The target is a bacterial helix-turn-helix transcriptional regulator.

Target sequence: MENFHHTGGCPIRDVLSKLGDKWTMLIMVTLKTNGTMRFCDIQKTIGDISQRMLTVTLRSLETDGLVIRKVYAEVPPRVEYSLTEMGHSLMPHIESLVGWALEHMADILERRGVQQEVD

Starting minibinder sequence: SRKNRKILRAGEKVVVKFLGEEKLQELVEKLKKAKNLFEGISIYYRALKKKSPEAARTFALPILKAMLLQ

Modelled complex:
Amino acid sequence: MENFHHTGGCPIRDVLSKLGDKWTMLIMVTLKTNGTMRFCDIQKTIGDISQRMLTVTLRSLETDGLVIRKVYAEVPPRVEYSLTEMGHSLMPHIESLVGWALEHMADILERRGVQQEVD
Amino acid sequence: SRKNRKILRAGEKVVVKFLGEEKLQELVEKLKKAKNLFEGISIYYRALKKKSPEAARTFALPILKAMLLQ
């Protein structure tokens, strides 16, 4: 959700909103699991992300200091991405929230009356 | 669905790692009675949580990744 009015809002809410973004989460999990990766390898690993969306999301993560982009002077130049120390420090909190969700989501869905297809 | 099965398989590896193959077979029998995907996932998660906080945490990201890739 891109909105220039985010400035001046609640910084905590801004950070938490990233946890609801599919591509942000997939990119962070991919980099945590695989370590340093090139753009094309991230795209291939996720599979279902456009080049435009990967570019926008990586820029957002870099701007917030969760991902670092490194350029190596080669021919052609090699560009790599990895989680920063700050990015790595966020992952245990994500794991805890997901754990909570996994423990309670069946009950939540039952209360909603939502049925999911079962094999 | 095929997608639900892939999600549950991502969890199986963690279950085998912390609880062993015999326990996995026991839990799979309970999964046959699950009403939906999340009830099935919950069965694995609770068993892992009983084993240790580490086992429960290790389960989280593989499941999240599998669900987001749907």

Nothing here was measured: every structure and every effect on binding is a computed prediction.

Round 1 made two substitutions in the starting binder, R5N and L69V, and the variant ranked worse. Position 5, in helix 1, had no stable contact with the target as either residue. In helix 4, L69 had rested against the target's L26 and I46, whereas the shorter valine only grazed L26. That lost hydrophobic contact is the likelier cause, although the two substitutions were not separated. The starting design remained the parent, the design on which the next variant was built.

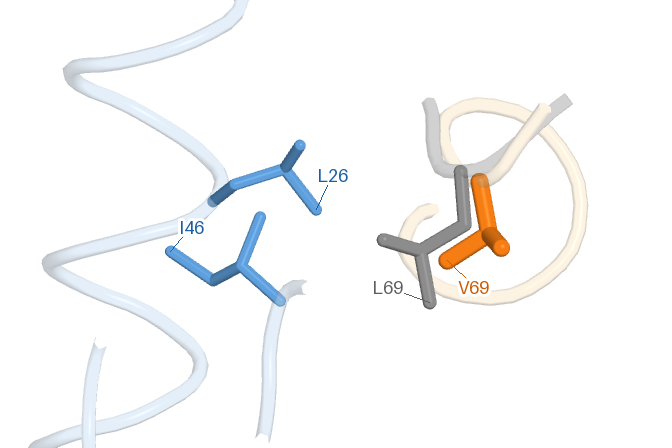
L69V beside target residues L26 and I46, with the old side chain in gray, the new one in orange and the target's residues in blue. These views use one predicted model apiece and draw its polar contacts as dashes; only those that persist from model to model count as bonds in the text.

Round 2 introduced I41L in helix 3, and predicted binding improved. Both side chains lay against the target's L102, and the binder's I63 actually lost its contact with that residue, so the contacts alone do not explain the gain. Leucine has the same volume as isoleucine but branches farther from the backbone, which generally suits a helix and may have given a better fit. I41L was carried forward.

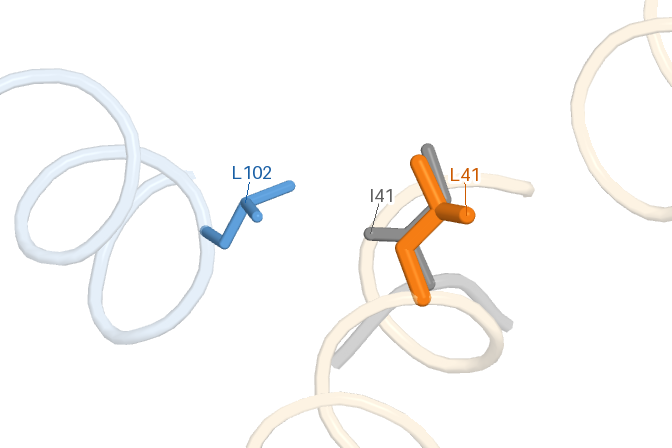
I41L next to the target's L102.

In round 3, Y44F left predicted binding essentially unchanged. This substitution removes only a hydroxyl group, and neither ring at this helix 3 position engaged the target consistently. The hydroxyl appeared dispensable, but removing it brought no advantage, and the parent kept Y44.

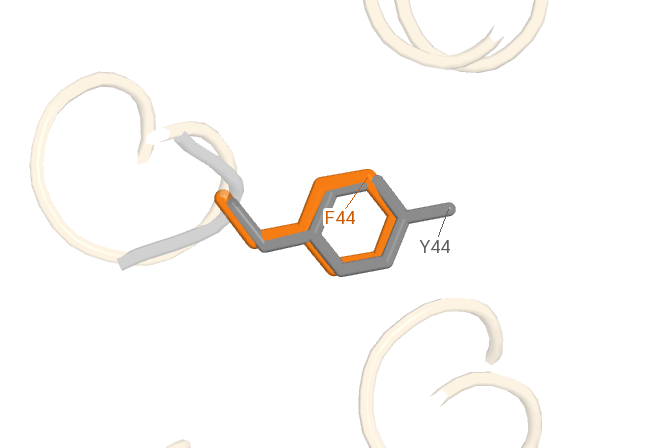
Y44F, with no target residue near enough to be drawn.

Round 4 tried S42L, also in helix 3, and it ranked better. Serine had only brushed the target's L102, while leucine reached its E103. Although glutamate ends in a charge, its methylene groups offer a surface for a nonpolar neighbor. The binder's R46 also traded a hydrogen bond to the E103 backbone for a salt bridge with that side chain. Either effect could have contributed, and this variant became the parent.

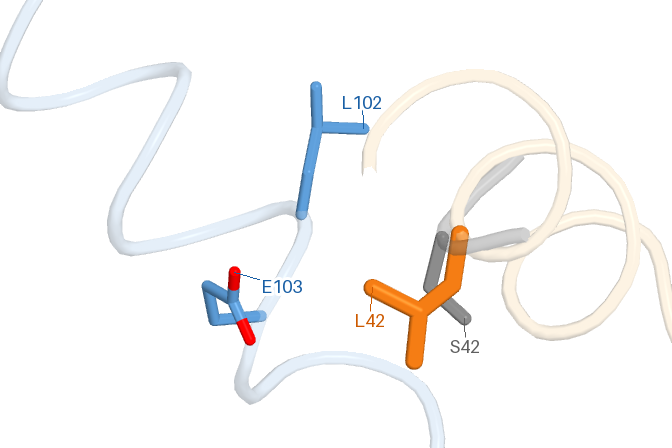
S42L with target residues L102 and E103.

With R5Q, round 5 ranked about level with the parent. By this stage the binder's R5 was modelled against the target's D119, forming a salt bridge, and the neutral glutamine lost that interaction. D119 is the last residue of the target chain and lies in a loop, so a plausible reading is that an exposed ion pair with a mobile end was worth little. R5 stayed.

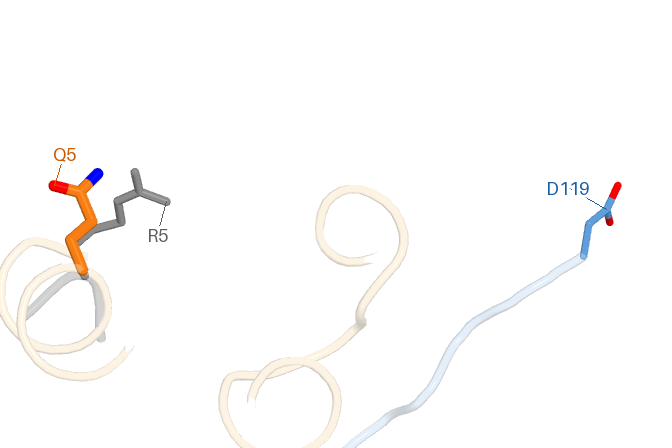
R5Q near the target's D119.

Round 6 combined R5E with F38Y, and predicted binding was about the same. Glutamate at binder position 5 also gave up the bridge to D119. In helix 3, tyrosine preserved the contacts of F38 with the target's M105, A106 and L109 and added one with Q116. Either aromatic ring seemed able to cover this hydrophobic patch, though opposing effects of the two substitutions cannot be excluded. Neither was kept.

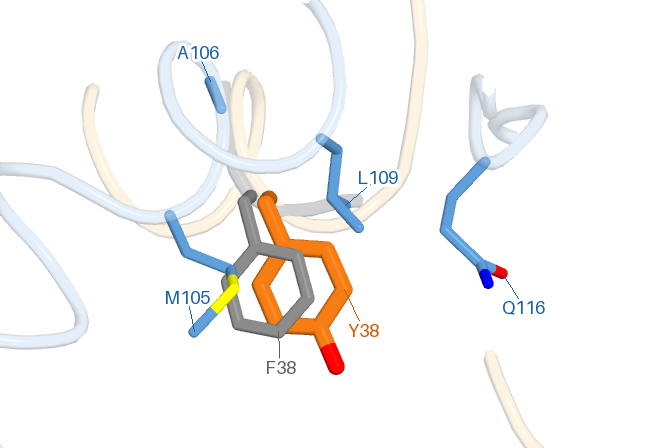
F38Y among target residues M105, A106, L109 and Q116.

Round 7 placed N36F in the loop before helix 3, and the design ranked far worse. Asparagine had contacted the target's Q116, and phenylalanine contacted both Q115 and Q116, so lost contact does not account for the drop. Asparagine just ahead of a helix often caps it by hydrogen bonding to the backbone. Phenylalanine cannot do this and may have unsettled the binder's own structure. The parent retained N36.

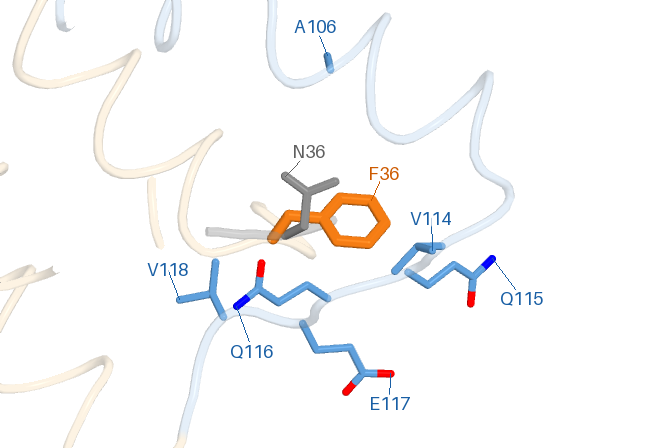
N36F with the target's A106 and the stretch from V114 to V118.

Round 8 tested L69K, which left predicted binding effectively unchanged. In this parent, L69 lay against the target's L26. Lysine instead leaned on the target's I46 and donated a hydrogen bond to the backbone of T45. Its long carbon chain and terminal amine allow both jobs at once, and the new interactions apparently made up for the old one. The substitution was not adopted in this round.

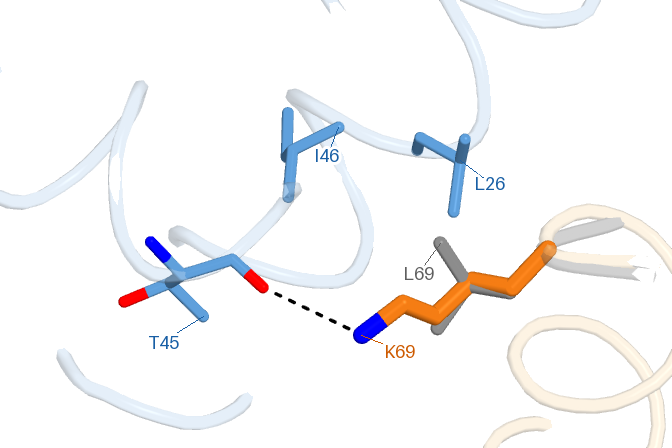
L69K with target residues L26, T45 and I46.

Round 9 paired S1R with L69I, and predicted binding was reduced. At the binder's N terminus, arginine lost the glancing contacts serine had made with the target's E117 and D119. Isoleucine at 69 lost the target's L26 and found no other lasting partner. Like valine in round 1, it branches next to the backbone, which may make the target harder to reach from here. Both rounds included a second substitution, however, so this remains an inference. The parent stood.

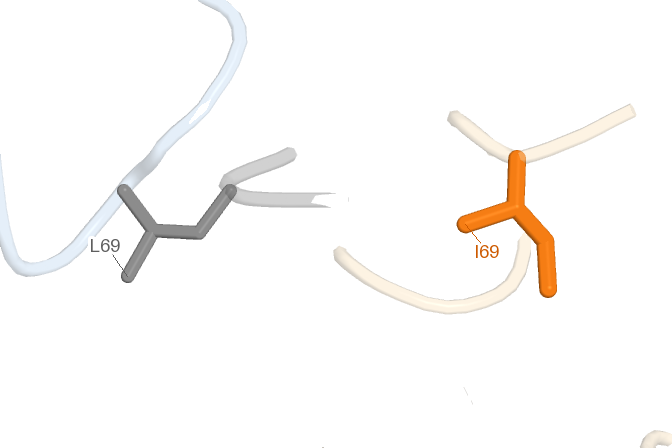
L69I, with the old binder laid onto the new pose and no target residue close enough to draw.

Round 10 brought L42R and L69K together, and the pair ranked better. Arginine kept leucine's contact with the target's E103, added a hydrogen bond to its backbone and formed a salt bridge with D107. K69 again engaged the target's T45 and I46. Elsewhere, the binder's L68 settled against the target's K22, while its Y45 lost contact with E103.

Because L69K alone had made no clear difference to the same parent, the gain points to R42, possibly in cooperation with K69. Target residues 103 and 107 are about one helical turn apart, forming an acidic patch that a long, positive side chain is well placed to span. Both substitutions entered the new parent.

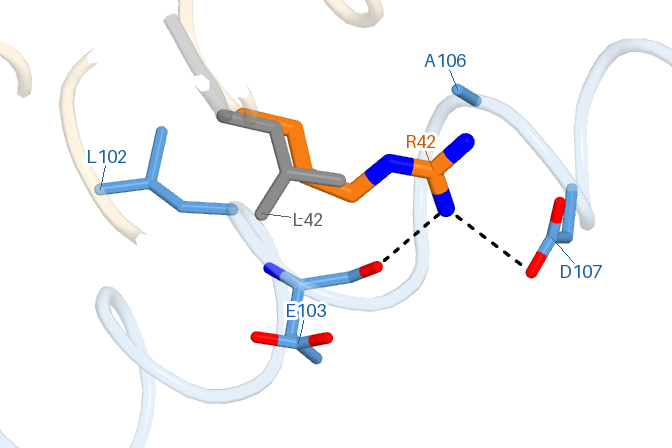
L42R with target residues L102, E103, A106 and D107.

The round 11 variant, carrying S1L and L61R, ranked worse. The binder's first residue lost a backbone hydrogen bond to the target's D119. In helix 4, L61 had nestled against the target's V29, M91 and E95. Arginine kept V29 and formed a salt bridge with E95, but it left M91 and pressed against K32, bringing two positive charges close. The binder's R57 also gained contact with the target's P92. Repulsion and poorer hydrophobic packing may have outweighed these additions, although S1L could share the responsibility. Both substitutions were dropped.

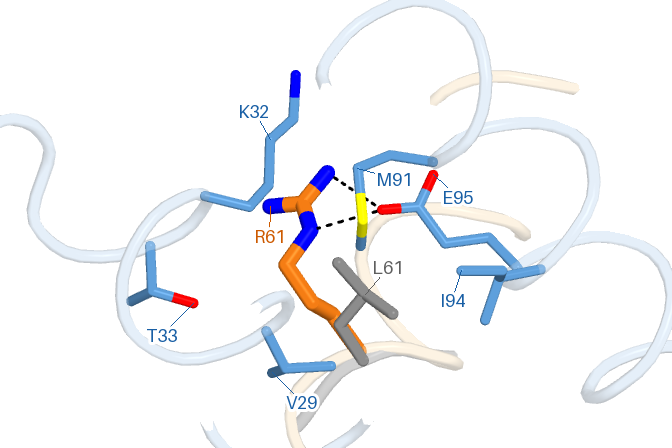
L61R among target residues V29, K32, T33, M91, I94 and E95.

Round 12 made L8S in helix 1, and predicted binding was sharply reduced. L8 had no persistent contact with the target, yet the serine variant could not be placed on the target with confidence. The explanation may lie within the binder: leucines often hold helices together, and a small polar replacement could loosen the fold that presents the binding surface. L8 was retained.

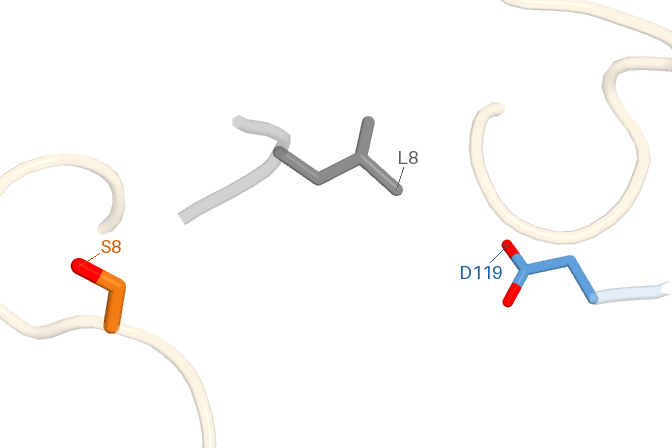
L8S and the target's D119, with the variant laid onto the parent's pose.

N4Y, in round 13, ranked about the same as the parent. The asparagine, in helix 1, had only skimmed the target's E117, and tyrosine established no regular contact despite its size. The binder's L68 also stopped packing against the target's K22, without evident cost. Position 4 seemed peripheral, and the substitution was set aside.

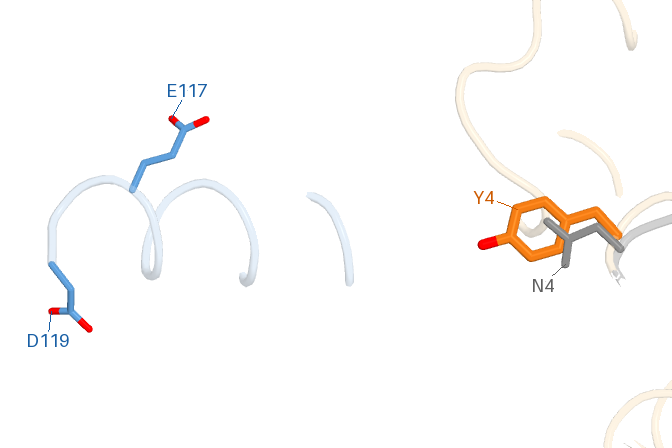
N4Y near target residues E117 and D119.

Round 14 combined Y45R with K69L and ranked far worse. In the parent, Y45 of helix 3 had covered the target's G99 and L102, and K69 had met its T45 and I46. The variant gave no reliable binding pose, so its new contacts could not be read. Since leucine and lysine at 69 had ranked alike in round 8, Y45R is the stronger suspect, though it was not tested alone. Glycine leaves a shallow hollow on a helix, which a flat ring probably fills better than a flexible, charged chain. The parent was kept.

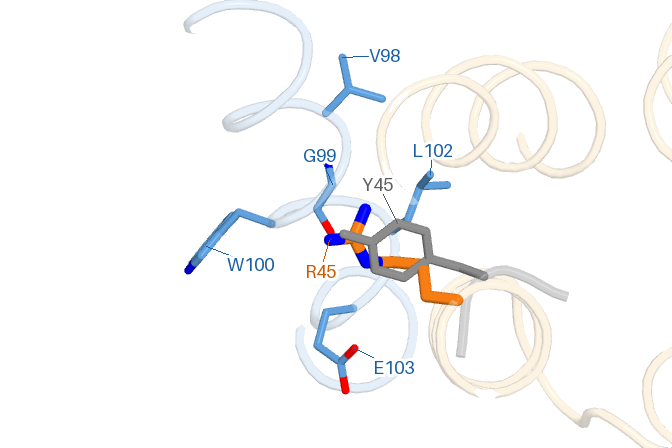
Y45R with target residues V98, G99, W100, L102 and E103, the variant laid onto the parent's pose.

In round 15, K35R and L68H greatly reduced predicted binding. The binder's loop residue K35 had made only faint contact with the target's Q116 and E117, which arginine did not maintain. L68, in helix 4, had fitted against the target's K22, M25 and L26 and made a backbone hydrogen bond to K22. Histidine kept L26 and picked up W23 but lost M25 and K22, including the hydrogen bond, while the binder's L64 gained contact with M25. A polar ring in a largely hydrophobic site is the more plausible cause, though the pairing leaves this unproven. Neither substitution went forward.

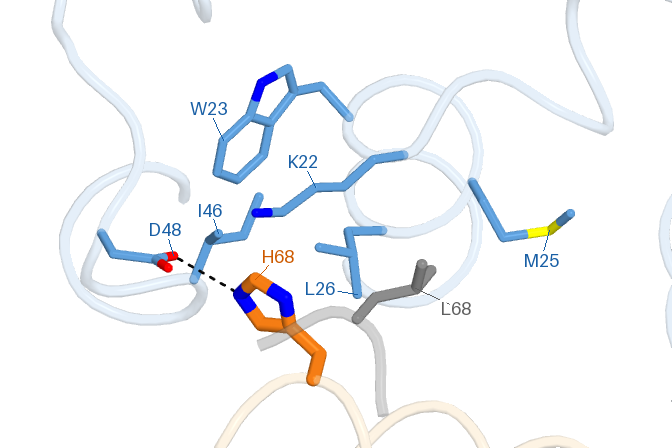
L68H among target residues K22, W23, M25, L26, I46 and D48.

Round 16 tried K49N in helix 3, with no appreciable change in predicted binding. K49 had formed a salt bridge with the target's E103 in the starting design but scarcely reached it in this parent, and asparagine made no stable contact. The binder's R46 and L68 also lost their packing against the target's E103 and K22, respectively. With R42 engaging the acidic patch, the lysine may have been redundant. The parent remained as it was.

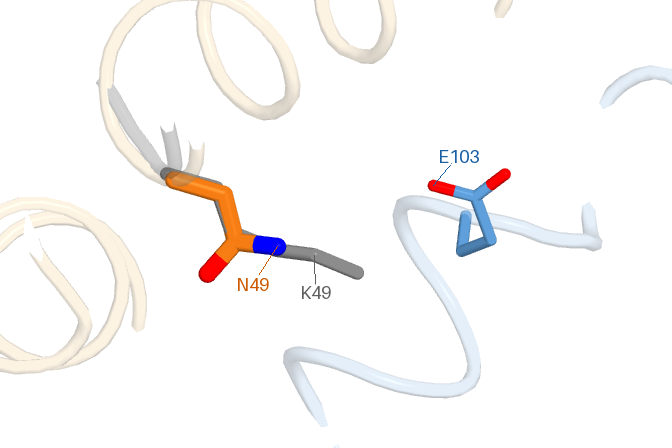
K49N near the target's E103.

The best design overall came from round 10. It ranked far better than the start, had a confidently predicted interface, and differed from the starting sequence by I41L, S42R (by way of leucine) and L69K.

Final minibinder sequence: SRKNRKILRAGEKVVVKFLGEEKLQELVEKLKKAKNLFEGLRIYYRALKKKSPEAARTFALPILKAMLKQ

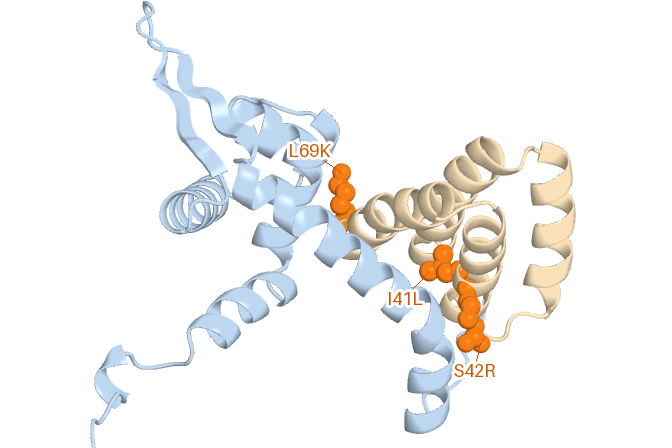
The whole final complex, with the target in pale blue, the binder in pale orange and the side chains that differ from the start as orange spheres.

For this target, the predictions favor a hydrophobic face on binder helices 3 and 4, bordered by long, positive side chains. On helix 3, that means an aromatic ring at 38 over the target's M105, A106 and L109, leucine rather than isoleucine at 41 against L102, and tyrosine at 45 over G99 and L102. Arginine is favored at 42, where it spans the target's E103 and D107, with the binder's R46 also pairing with E103.

On helix 4, the best model uses nonpolar F59, A60 and L64 along the target's E95, V98 and L102, although these binder positions were never varied. The predictions favor keeping leucine at 61 against the target's V29 and M91, and at 68 against K22, M25 and L26. Position 69 accepts leucine or lysine, each long enough to reach the target.

The rankings argue against valine or isoleucine at 69, arginine at 45 or 61, and histidine at 68, with the caution that each came with another substitution. They also favor preserving the binder's L8 and N36, probably for the sake of its fold. Contacts with the target's C-terminal tail seem to offer little, whereas the predicted gains lie along the target helix that carries L102, E103 and D107.